The target is the bacterial co-chaperonin GroES: MKFSPLHDRILVKPVDAETKTKGGIIIPDTAQEKPMQADVVAVGKGRRLEDGRLVPIGVKVGDRILYGKWSGTEVKLAGVDHVILKEEDLFGVVG

The starting design is a minibinder of 91 residues: GLRNVEFRRRGDTVTLSGELVDDDGSVIRFEKTQPMALSIPFREALRRLAAEYAIDVRKADIEYDGDTARFDMRMRSADIARVLAALGIPQ

The site spans the target's strand from Thr73 to Leu77, the preceding loop around Trp70, the N-terminal stretch up to Arg9, and Ile84. The binder pairs its fourth strand with that target strand, while the end of its second helix and its tail lie along the N-terminal stretch. All structures and outcomes here come from computation, not experiment. Each trial alters the binder and is compared with the working design, the best so far.

## Trial 1: Arg29

Arg29, in the binder's fourth strand, shares a backbone hydrogen bond with target Lys76. With methionine in its place, does the binder attach better than before?

No, it is predicted to attach less well. No reliable pose emerges, so the contacts offer no explanation.

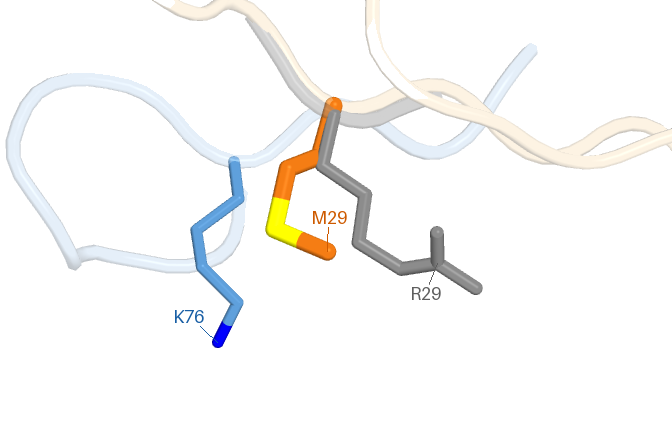
Methionine (orange) in place of Arg29 (gray), overlaid on the earlier pose beside target Lys76 (blue). The close-ups each come from a single predicted structure, whose polar contacts are dashed; the text counts only contacts that most of the models share.

## Trial 2: Arg29

Is binding impaired by leucine in place of Arg29, the same backbone partner of target Lys76?

Yes, predicted binding is impaired, and the pose is again uncertain. Neither hydrophobic residue seems to suit this setting, so arginine stays.

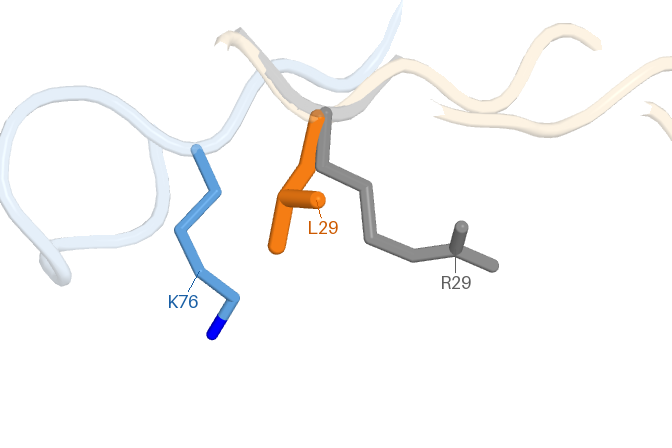
Leucine in place of Arg29, overlaid on the earlier pose beside target Lys76.

## Trial 3: Thr13

Thr13, in the binder's third strand, rests against target Trp70. Is leucine in its place a neutral change?

No, it is predicted to be detrimental, and the binder cannot be placed with confidence. Perhaps the strand prefers threonine's branching close to the backbone.

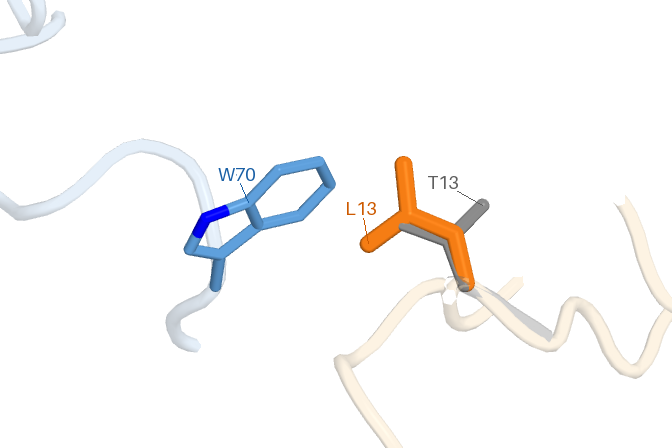
Leucine in place of Thr13, overlaid on the earlier pose beside target Trp70.

## Trial 4: Glu31

Glu31, in the binder's fourth strand, pairs backbones with target Glu74, their like charges close together. Would binding be better or worse with arginine in place of Glu31?

Far better, by prediction, and the swap is kept. Arginine retains the backbone bond, lies against target Glu74 and forms a salt bridge with it. The likely gain is that repulsion becomes attraction.

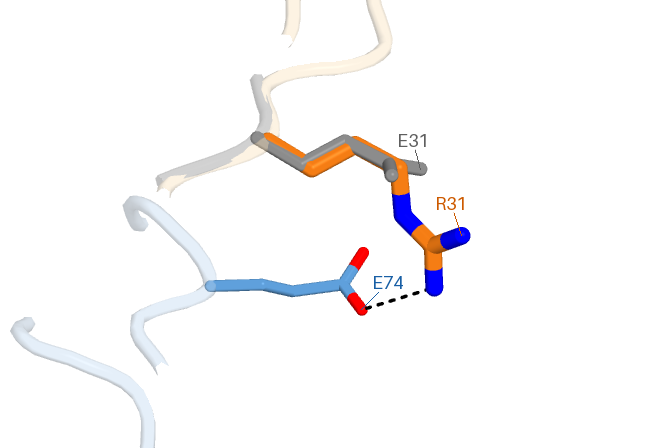
Arginine in place of Glu31, with target Glu74.

## Trial 5: Gln34 and Ala85

The binder's Gln34, in the fourth strand, grazes target Trp70, and its Ala85, in the second helix, grazes target Leu6. Up, down or flat: binding with arginine in place of Gln34 and leucine in place of Ala85?

Down, in the model, and neither swap is kept. Arginine still only brushes target Trp70, and leucine skims target Leu6, His7 and Arg9. These faint contacts neither explain the loss nor single out a swap.

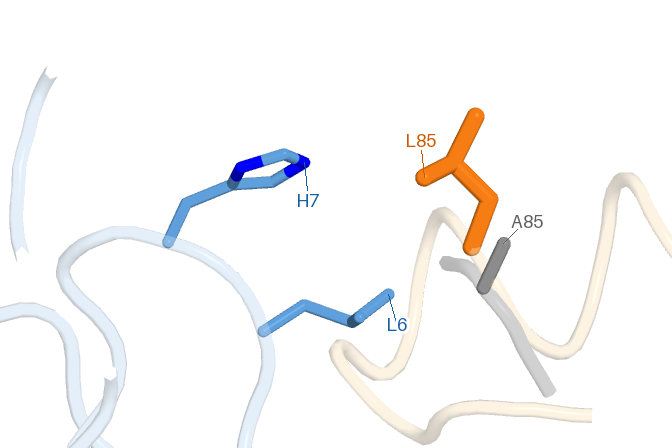
Leucine in place of Ala85, with target Leu6 and His7.

## Trial 6: Ser26 and Arg29

In the binder's fourth strand, Ser26 has no lasting target contact, while Arg29 pairs with target Lys76. With glutamate in place of each, does the binder attach better?

Yes, it is predicted to, and both swaps join the working design. Glu26 makes no steady contact either, while Glu29 keeps the backbone bond and now leans on target Lys76. That packing or the opposite charge may help, but neither swap is tested alone.

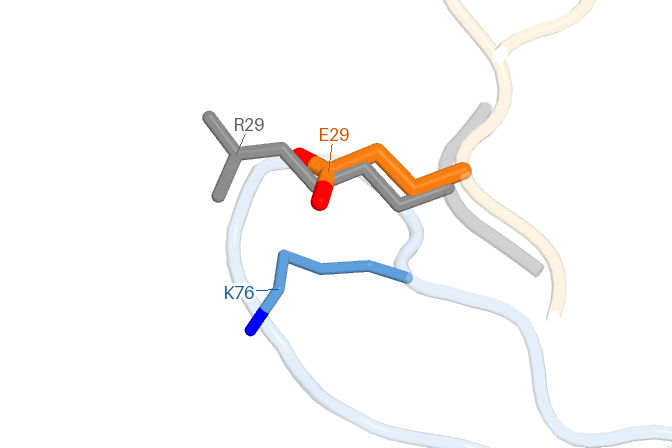
Glutamate in place of Arg29, with target Lys76.

## Trial 7: Arg31 and Gly88

The binder's Arg31 forms the salt bridge with target Glu74, and Gly88 in its tail shares a backbone hydrogen bond with target Leu6. Is binding impaired by asparagine in place of Arg31 and methionine in place of Gly88?

Yes, severely, according to the prediction, and no dependable pose remains. Asparagine cannot form a salt bridge, but either swap could be responsible.

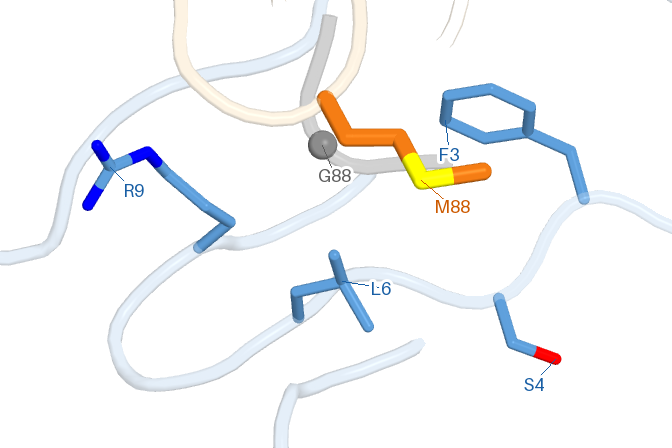
Methionine in place of Gly88, with target Phe3, Ser4, Leu6 and Arg9.

## Trial 8: Ala85

The binder's Ala85 just reaches target Leu6 and Arg9. Is isoleucine in its place a neutral change?

Yes, computed binding is about the same, so alanine stays. Isoleucine does settle against target Leu6, but this extra contact apparently adds little.

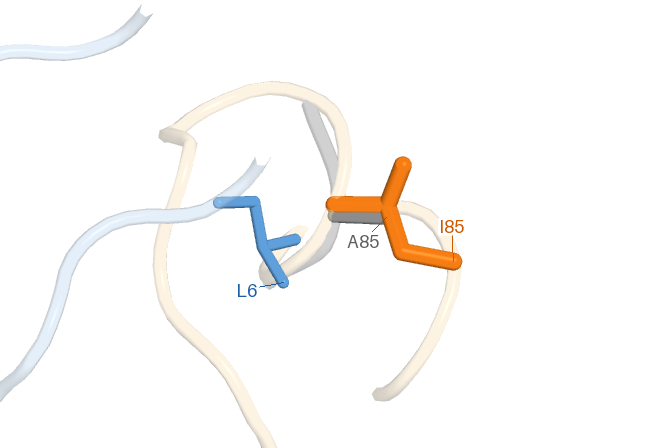
Isoleucine in place of Ala85, with target Leu6.

## Trial 9: Lys32

Lys32, in the binder's fourth strand, hydrogen-bonds to the backbone of target Trp70 and Gly72. Would binding be better or worse with aspartate in its place?

Far worse, the model suggests, with no trustworthy pose. Lysine can donate hydrogen bonds to backbone carbonyls, and short, negative aspartate probably leaves this target loop unanchored.

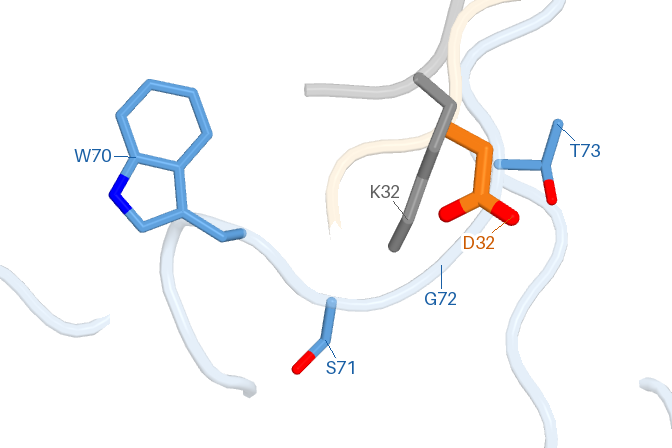
Aspartate in place of Lys32, with target Trp70, Ser71, Gly72 and Thr73.

## Trial 10: Pro90

Pro90, in the binder's tail, sits against target Phe3, Ser4 and Leu6. Up, down or flat: binding with glutamine in place of Pro90?

Up, by prediction, and the swap is carried forward. Glutamine stays against target Leu6 and gains a backbone hydrogen bond with target Ser4, plausibly because it has the backbone NH that proline lacks.

Other binder contacts shift too. Ile28 gains packing against target Phe3 and Leu77, and Ile89 against target Ser4, while Ala86 loses its bond to target Arg9 and Leu87 leaves target Thr73.

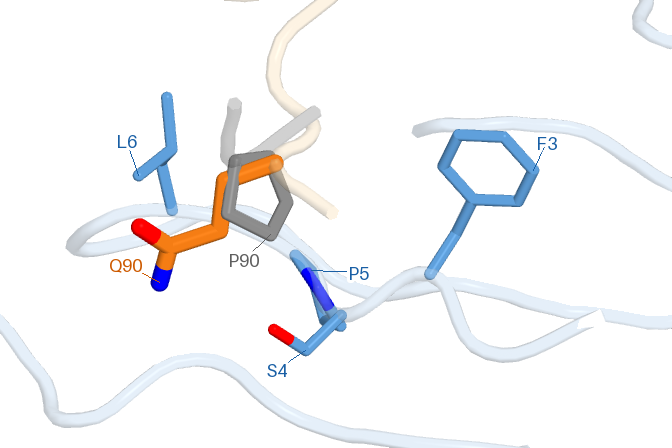
Glutamine in place of Pro90, with target Phe3, Ser4, Pro5 and Leu6.

## Trial 11: Arg31

The binder's Arg31 meets target Glu74 through backbone, packing and charge. With tyrosine in its place, does the binder attach better?

No, it is expected to attach far less well, and its pose becomes uncertain. Bulk is apparently no substitute for positive charge here.

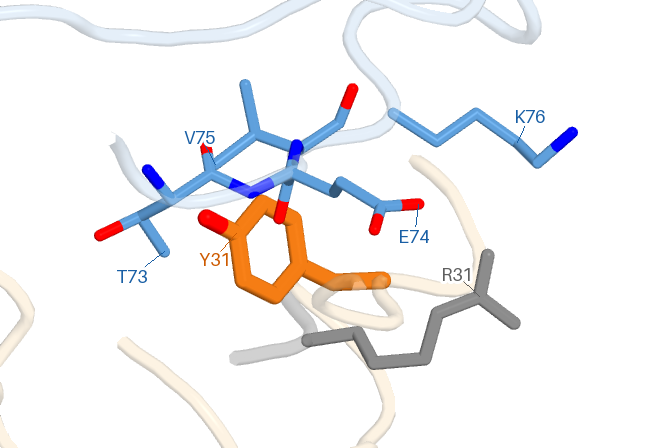
Tyrosine in place of Arg31, overlaid on the earlier pose beside target Thr73, Glu74, Val75 and Lys76.

## Trial 12: Gly88

The binder's Gly88 pairs backbones with target Leu6. Is binding impaired by methionine in place of Gly88, this time alone?

Yes, predicted binding is greatly impaired. Methionine keeps the backbone bond and presses against target His7 and Arg9, but binder Leu87 loses its bond to that arginine and binder Ile89 leaves target Ser4. A side chain here seems to push the neighboring residues out of position.

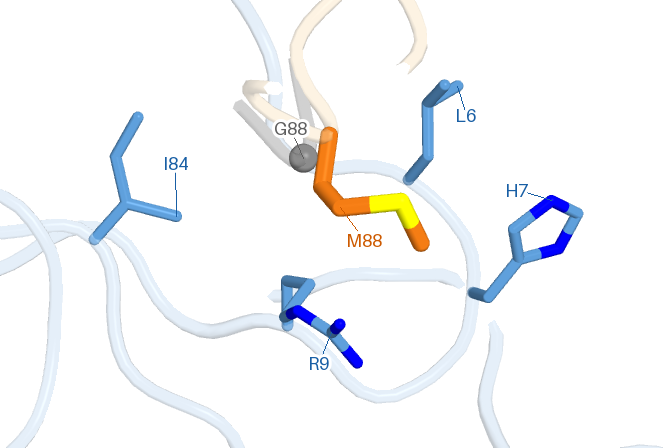
Methionine in place of Gly88, with target Leu6, His7, Arg9 and Ile84.

## Trial 13: Glu29

The binder's Glu29 lies against target Lys76 and bonds to its backbone. Is tyrosine in place of Glu29 a neutral change?

Yes, roughly neutral in the model, so glutamate stays. Tyrosine preserves both contacts, suggesting that negative charge is not essential here.

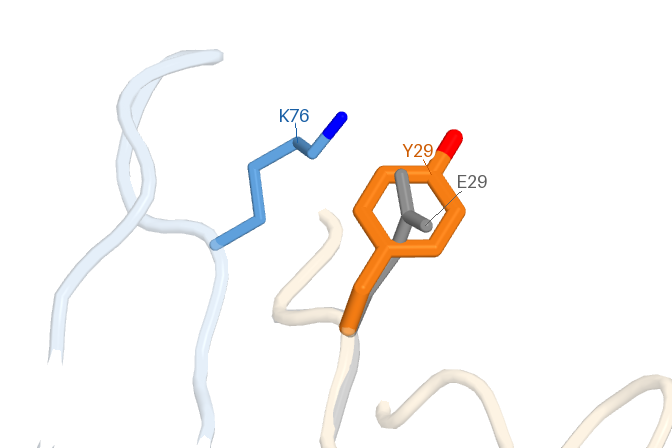
Tyrosine in place of Glu29, with target Lys76.

## Trial 14: Leu87

Leu87 ends the binder's second helix, its backbone hydrogen-bonded to target Arg9. Would binding be better or worse with lysine in its place?

Much worse, as computed. The bond disappears, lysine only grazes target Ile84, and binder Ile89 loses touch with target Ser4. A positive charge may be unwelcome so near the target's arginine and hydrophobic isoleucine.

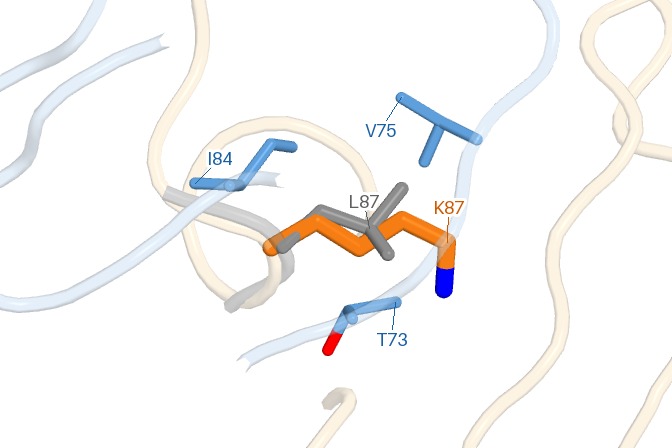
Lysine in place of Leu87, with target Thr73, Val75 and Ile84.

## Trial 15: Thr13 and Gly88

The binder's Thr13 touches target Trp70, and its Gly88 pairs with target Leu6. Up, down or flat: binding with isoleucine in place of Thr13 and tyrosine in place of Gly88?

Sharply down, by prediction. Both contacts survive, and tyrosine lies against target His7 and Arg9, hydrogen-bonding to the latter. Yet binder Leu87 and Ile89 lose the same contacts as with methionine at 88. That points toward the tyrosine, though isoleucine may contribute.

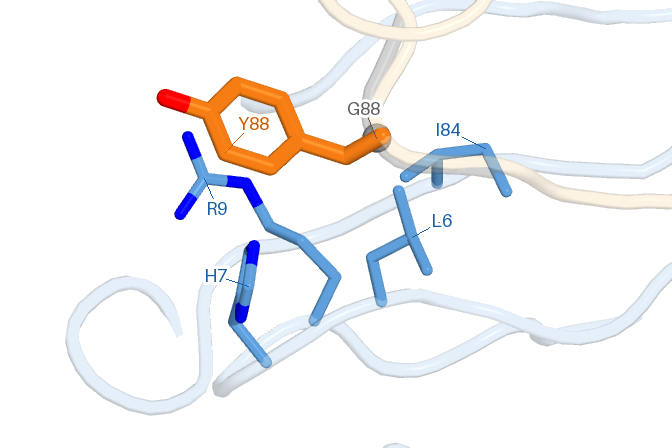
Tyrosine in place of Gly88, with target Leu6, His7, Arg9 and Ile84.

## Trial 16: Thr33

Thr33, in the binder's fourth strand, rests on target Trp70. With serine in its place, does the binder attach better?

No, it is predicted to attach about as before, and threonine stays. Serine still meets the tryptophan, so threonine's methyl group seems dispensable.

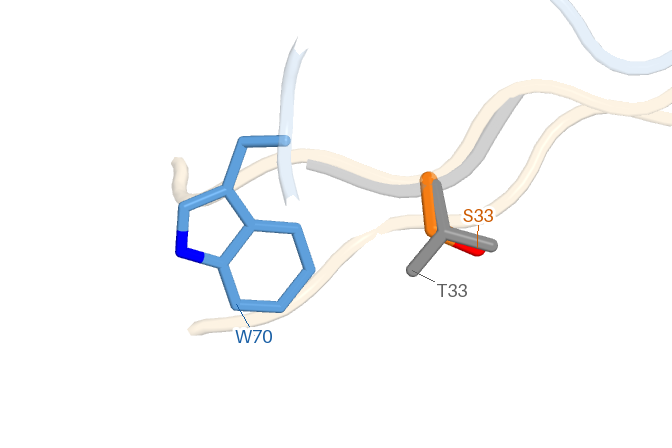
Serine in place of Thr33, with target Trp70.

## What the target wants

The best design overall has glutamate in place of Ser26 and Arg29, arginine in place of Glu31 and glutamine in place of Pro90: GLRNVEFRRRGDTVTLSGELVDDDGEVIEFRKTQPMALSIPFREALRRLAAEYAIDVRKADIEYDGDTARFDMRMRSADIARVLAALGIQQ

Its interface is modelled with confidence, and it is predicted to bind far better than the start.

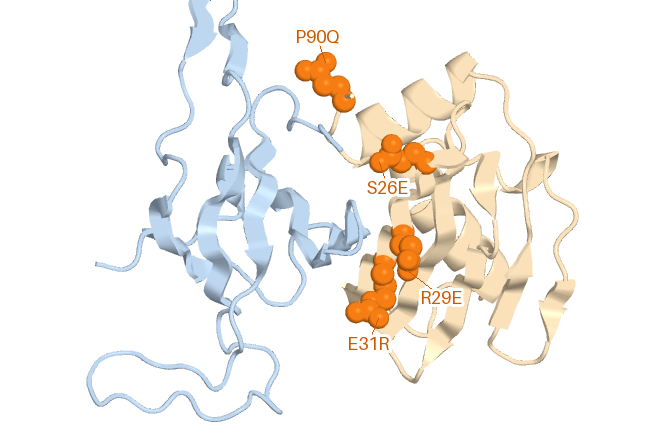
The whole final complex, target pale blue and binder pale orange, with side chains that differ from the start as orange spheres.

Along the binder's paired strand, the predictions favor arginine at 31 facing target Glu74, over an acidic or uncharged residue. They also favor a long hydrogen-bond donor, lysine rather than aspartate, at 32. With Arg31 and Glu26 present, binder position 29 accepts glutamate or tyrosine against target Lys76; methionine and leucine fare poorly there, though they are tried only in the starting design. Beside target Trp70, threonine is preferred to leucine at 13, and either threonine or serine serves at 33.

Toward the binder's tail, the predictions favor leucine over lysine at 87, glycine over bulky residues at 88, and at 90 a residue such as glutamine whose backbone can pair with target Ser4. The binder's Ile28 and Ile89, never varied, supply hydrophobic packing around target Phe3. Throughout, the predictions weigh against added bulk that gains contacts at the cost of existing backbone hydrogen bonds.